# Antibody variants against a mycobacterial CdiI domain protein

The target is a CdiI immunity protein domain-containing protein from Mycobacteriaceae.

Target sequence: MTDRPGITDSIAARQNMAAAVCEAFGFPREDWPMFARWAAAPLTPHDEEALYQYVDVMIAERCWKPTDDLLSHLIDLEVDGVELTADDIHRFVATLTTGAR

Starting Fv, with each chain numbered sequentially: VH: EVQLVESGGGLVQPGGSLRLSCAASGFDFIYKSMNWVRQAPGKGLEWVSWIVGLRDRTYYADSVKGRFTISRDNAKNSLSLQMNSLRDEDTAVYYCARSEIVGLILYMDVWGQGTTVTVSS VL: DIQMTQSPSSVSASVGDRVTITCRASQGIRKNLAWYQQKPGKAPKFLIYAASNLHSGVPSRFSGSGSGTDFTLTISSLQPEDFATYYCLQNYDTTQTFGGGTKVEIK

Predicted starting complex, target first:
């Protein structure tokens, strides 16, 4: 069933993952095209910072209006009694969006 | 260097209107939540309004709700406050302030120098 | 709205004195409290976030403590440049609220 992957197939797979990330994290649909652009190629330092700043906006909104999405759960999460940092959440979203391991 | 510069203050009669502006530079304005804070002569600080980063979601103090409108122009890096139905108690220095997330919470970390609004007959 | 009660309203102190300012919230706000310093004719300056953390460039003689409803700002050894008005701010709610301010004056 699988054919030899092309560069277009690879980009589409990354963009499908970006949409799944946006849905899981509860990001507004108007912002999903931005994530699709970020997923299509390696993040530049400028785009990485923009992604981090976007995530900060979303974190701020959850602090006052908690939602039933992955981001609200991460904000409340403790690992070994230690809360996640904003940097932890930034890196997690970036990794999932770009597929970088 | 991060800078915020307010303008548009002046003298206005009760019931009048005034539009304040805040020019932002030195940071990615589109992503930062922005605030207006005022201080009446000889009085303390009063938070007025807040607009979130990226979008037009807005919040207001009860004292100004329905009379003031906060807005942003991300293309121009400009924050605005439209003030209508002005009253004597709206006399104050008006500051714009940038909010930044630290430890998963927002804080107003950078402030402008303020612009003075005087509402007087 | 969450009310913030700040005391004292003013304090007279000498250079080298320890100054303590308190702030009480009308409901629990966890550690969602900041402190600001304001000198006459100037914009407020950000001092402390999350009740106890110093903002970059703030001298170590400043400290903050508290959680829940009761918070304290302390200046361990007052310097000439510390004569100013100090405000607490709660940012627990979407409507933010300042305390009434504490003016620190030369004795």

All structures and binding effects here come from computation, and only experiments could confirm them.

## Heavy CDR1, heavy CDR2 and light CDR3

The first variant is heavy K32N/R57H. Heavy K32 only grazes target Q53, while heavy R57 forms a salt bridge with target E61. The pair is predicted to be harmful, so the starting design remains the parent sequence. No reliable bound structure emerges. Histidine is shorter than arginine and mostly neutral, so it may be a poor partner for E61, but the change at heavy 32 could equally be responsible.

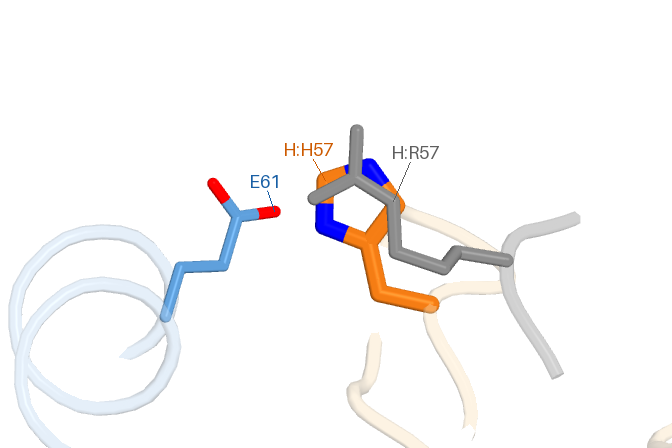
Heavy R57H beside target E61, with the old side chain in gray, the new one in orange and the target in blue. The close-ups each come from a single predicted structure, whose polar contacts are dashed; the discussion ignores those that don't recur across predictions.

Light N91L/D93I replaces two polar CDR3 residues that each brush target W64. This is also predicted to be harmful, and the antibody cannot be placed with confidence. Hydrophobic side chains can suit a tryptophan's neighborhood, but these may fit badly or disturb the loop.

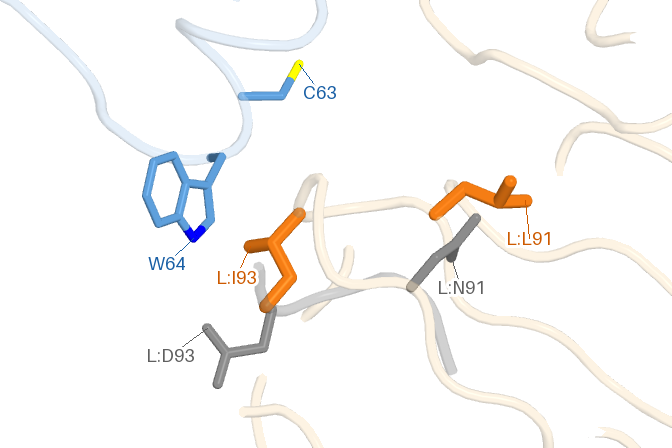
Light N91L/D93I with target C63 and W64.

Next, heavy G53T is paired with light Y92F. The glycine makes marginal contact with target V57, and the tyrosine has no consistent partner on the target. The prediction is harmful, again without a dependable pose. Threonine might crowd a turn that needs glycine's small size or flexibility, although the lost tyrosine hydroxyl cannot be ruled out.

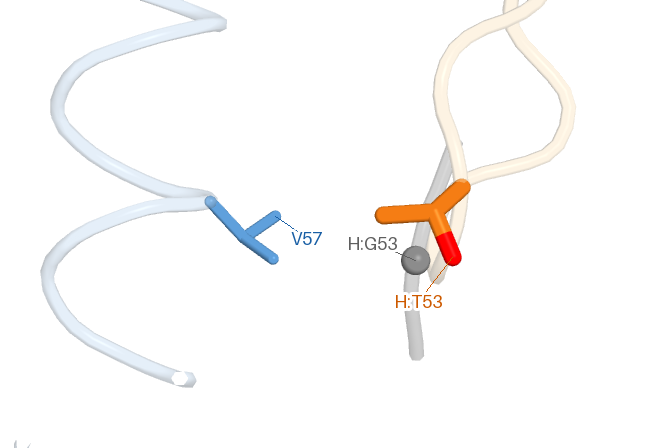
Heavy G53T next to target V57.

Heavy D28G removes a CDR1 side chain that hydrogen bonds to target Q53. On its own, this substitution is predicted to be very harmful, and the modelled complex becomes uncertain. Glycine cannot supply that side-chain bond and also loosens the backbone, so the cost probably reflects a lost contact, a less organized loop, or both.

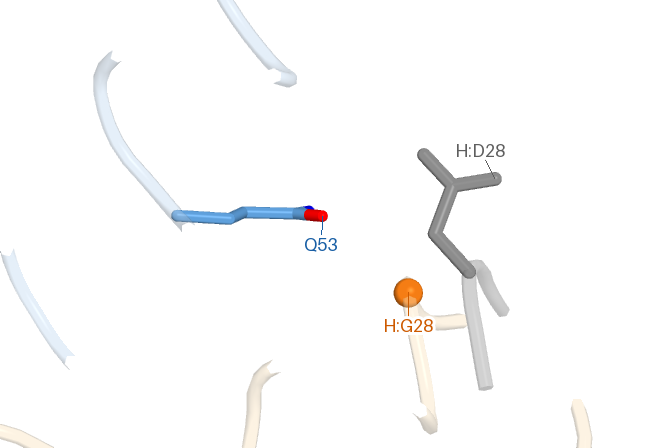
Heavy D28G next to target Q53.

## Heavy CDR3 and the target's acidic patches

In heavy R57T/I105R, the arginine being replaced is the one bridging to target E61, and the isoleucine has no persistent target contact. The combination is predicted to be helpful and becomes the parent sequence.

Heavy T57 holds E61 through a hydrogen bond, so a salt bridge from this position is dispensable here. Heavy R105 lies at the edge of contact with target C63, I75, D76 and E83. Nearby, heavy G103 gains a backbone-to-backbone hydrogen bond with target A86, heavy L104 packs against target L84, and light R30 forms a salt bridge with target E78, while heavy I101 loses target A60. A positive charge near D76 and E83 plausibly helps seat the loop, but neither substitution is tested alone.

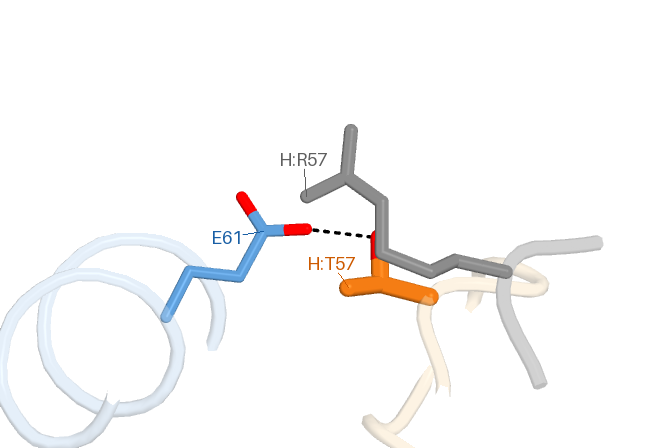
Heavy R57T beside target E61.

Heavy R105N with light R30D changes two arginines. Heavy R105 has the glancing contacts just described. Light R30 lies against target E78, pairs with its charge and hydrogen bonds to the backbone of target D76. The predicted effect is strongly harmful, leaving no trustworthy structure to inspect. Electrostatics is the likely cause, since the variant removes two positive charges and adds a negative one opposite target D76, E78 and E83.

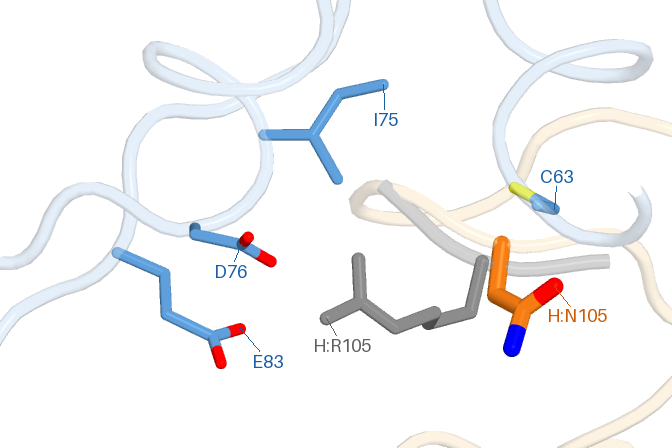
Heavy R105N with target C63, I75, D76 and E83.

## The heavy loops along the helix bearing target E61

Heavy R55I/Y59F alters two CDR2 contacts. Heavy R55 forms salt bridges with target E30, D31 and E61 and leans on V57, while heavy Y59 rests against target W64. This variant is predicted to be harmful.

The antibody shifts, placing heavy I55 on target A50 and Y54 and heavy F59 on target V57. Heavy I30 and V52 pick up target Q53, and heavy Y31 moves from Q53 to target E49. Heavy W50 loses target W64, and heavy V52 loses target E61. The new packing apparently does not repay the loss of the salt bridges and the original fit.

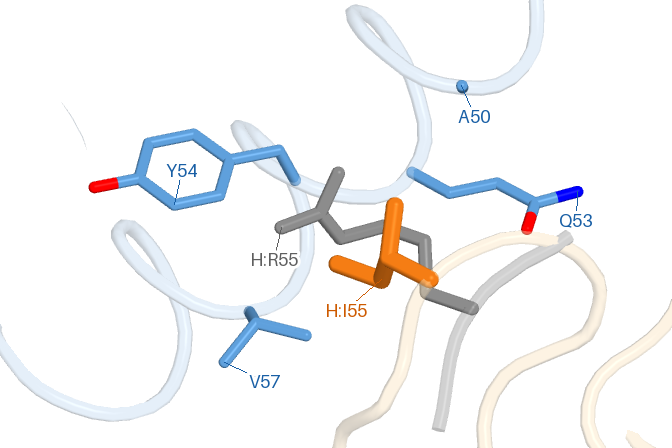
Heavy R55I with target A50, Q53, Y54 and V57, the old binder overlaid on the new pose.

Heavy R55K keeps a positive charge where arginine reaches target E30, D31 and E61. The swap is predicted to be harmful. Lysine bridges only to D31, and heavy Y59 gains a contact with target K65. Charge alone seems insufficient: arginine's broad guanidinium group can engage several carboxylates more readily than lysine's single amino group.

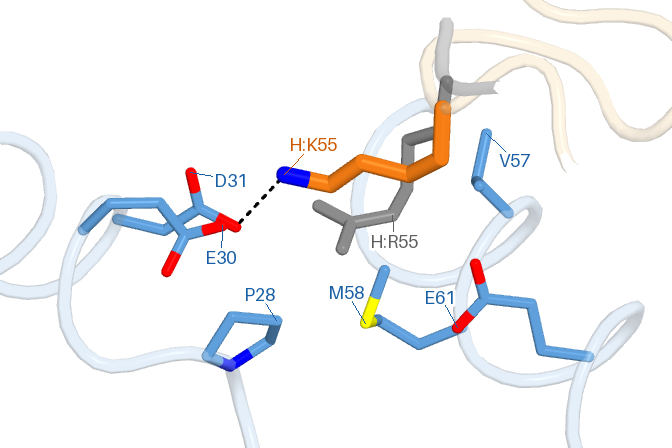
Heavy R55K among target E30, D31, V57 and E61.

Heavy Y31F/G103N involves a tyrosine that sits against target Q53 and a glycine whose backbone bonds to that of target A86. Together the substitutions are predicted to be harmful. Heavy F31 keeps Q53 and adds target V57, whereas heavy N103 loses the backbone bond and merely skims target E83. That makes the glycine replacement the likelier cause, perhaps because a side chain prevents close approach, though the pairing leaves this unproven.

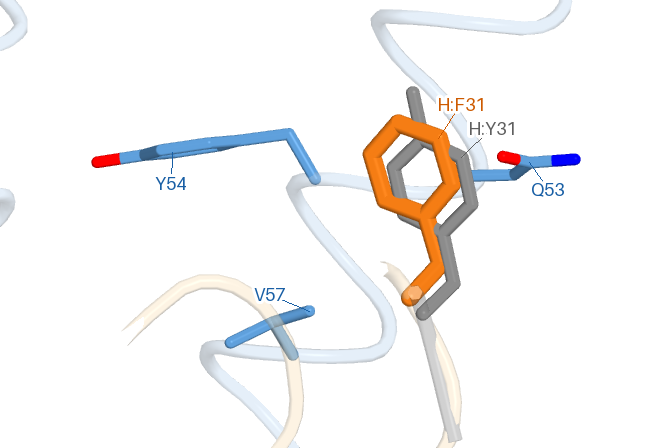
Heavy Y31F with target Q53, Y54 and V57.

Heavy R55N puts a short, neutral amide in place of the arginine that spans target E30, D31 and E61. The result is predicted to be very harmful. Asparagine manages a hydrogen bond to E61, but the salt bridges are gone. Heavy V52 also loses E61, while heavy I101 regains target A60. Read alongside the milder lysine result, this suggests that both charge and reach matter at heavy 55.

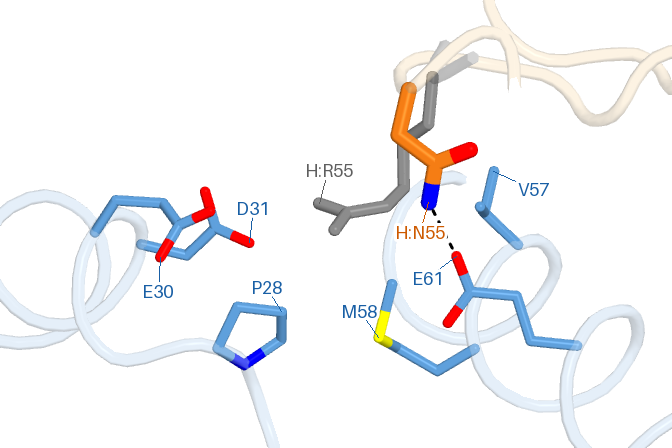
Heavy R55N among target E30, D31, V57 and E61.

## The CDR3 loops near target W64

The parent sequence still carries only heavy R57T/I105R when light T94I changes a threonine lying against target W64. This substitution is predicted to be helpful and is kept. Isoleucine contacts the same tryptophan, with no new partners. It retains threonine's branched shape while trading the hydroxyl for more hydrocarbon, which probably suits the indole ring better.

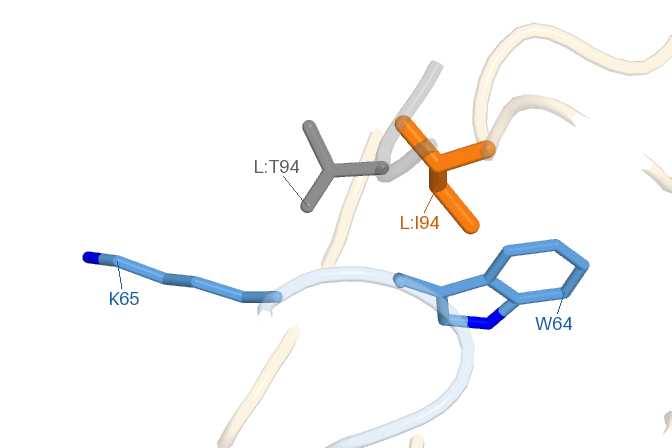
Light T94I beside target W64 and K65.

Heavy V102L and light T95P follow, at two positions with no stable target contact. The pair is predicted to be helpful, and both join the parent sequence. Neither new residue engages the target steadily either, so contacts do not explain the gain. Proline might stiffen light CDR3 next to light I94, but that is conjecture, and the leucine may contribute as well.

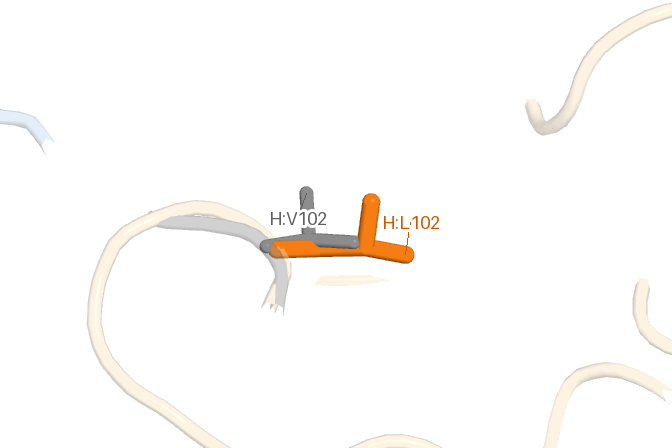
Heavy V102L, with no target residue near enough to be drawn.

## Heavy CDR2 and light CDR3 around target E61 and W64

Heavy V52E/Y59M replaces a valine touching target E61 and a tyrosine touching target W64. The prediction for this variant is harmful. Heavy E52 brings a negative charge close to E61, and heavy M59 contacts target K65 instead of W64. Heavy R55 loses both its E61 salt bridge and its contact with target V57. Light R30 gains contacts with target D76 and E78, but repulsion and lost aromatic packing probably outweigh them.

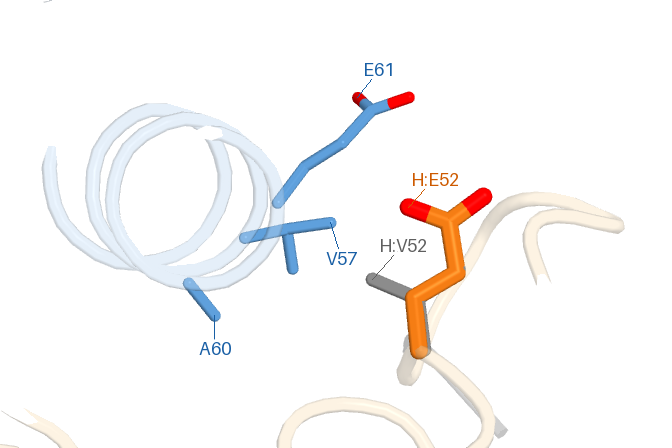
Heavy V52E with target V57, A60 and E61.

Heavy V52I with light N91G enlarges that same valine beside target E61 and removes an asparagine at the fringe of target W64. This is predicted to be harmless, with no clear gain, so the parent sequence stays as it is.

Heavy I52 reaches target V57 as well as E61, and light G91 remains marginal to W64. Heavy I101 picks up target A60, and heavy R105 bridges to target D76. Against that, heavy E100 approaches the like-charged target D56, heavy W50 loses A60, heavy R55 loses V57, and heavy T57 loses its bond to E61. The gains and losses appear to cancel.

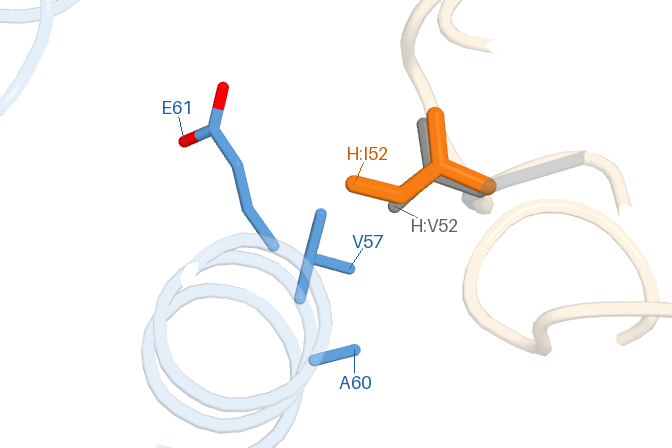
Heavy V52I with target V57, A60 and E61.

Heavy R55E is combined with light N91R. In the current parent sequence, heavy R55 lies along target V57, M58 and E61 and forms a salt bridge with E61, while light N91 just brushes target W64. The variant is predicted to be severely harmful. Heavy E55 still touches E61, but its charge now sits close to those of target D31 and E61. Light R91 settles against W64, and heavy R105 gains a salt bridge with target E83. The charge reversal most likely dominates, in keeping with the other heavy 55 variants.

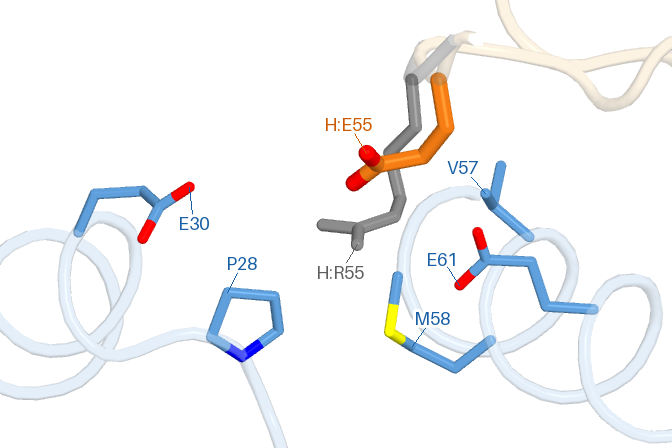
Heavy R55E among target E30, V57, M58 and E61.

## The interface as a whole

The best design carries heavy R57T/V102L/I105R and light T94I/T95P. It is predicted to be far better than the start, with a confidently modelled interface.

Final sequence: VH: EVQLVESGGGLVQPGGSLRLSCAASGFDFIYKSMNWVRQAPGKGLEWVSWIVGLRDTTYYADSVKGRFTISRDNAKNSLSLQMNSLRDEDTAVYYCARSEILGLRLYMDVWGQGTTVTVSS VL: DIQMTQSPSSVSASVGDRVTITCRASQGIRKNLAWYQQKPGKAPKFLIYAASNLHSGVPSRFSGSGSGTDFTLTISSLQPEDFATYYCLQNYDIPQTFGGGTKVEIK

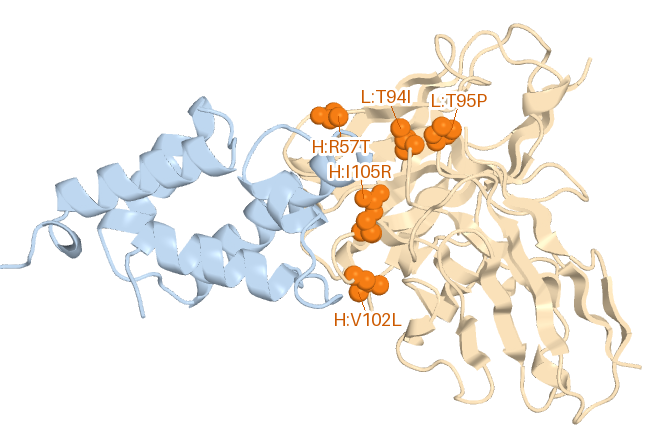
The final complex, with the target in pale blue, the binder in pale orange and side chains that differ from the start as orange spheres.

The predictions favor positive charge opposite both acidic regions of this target. Near target E61, arginine at heavy 55 outperforms every alternative tried, while heavy 57 can be a small hydrogen-bonding threonine. Near target D76 and E83, they favor arginines at light 30 and heavy 105. In the final model, light R30 makes the salt bridges and heavy R105 bonds to the backbone of target C63.

They also favor aromatic and aliphatic packing. Heavy W50, Y59 and L106 surround target W64 together with light I94 and Q96, and isoleucine is preferred to threonine at light 94. Heavy L104 nestles among target I59, I75, L84, A86 and I89, with heavy I101 on target D56 and I59. Heavy Y31 and L54 cover target V57.

The predictions argue against acidic residues at heavy 52, heavy 55 or light 30, and against glycine in place of heavy D28, even though that aspartate's bond is not among the final contacts. With less certainty, because the evidence comes from paired substitutions, they favor keeping glycine at heavy 53 and 103 and avoiding the hydrophobic pair at light 91 and 93.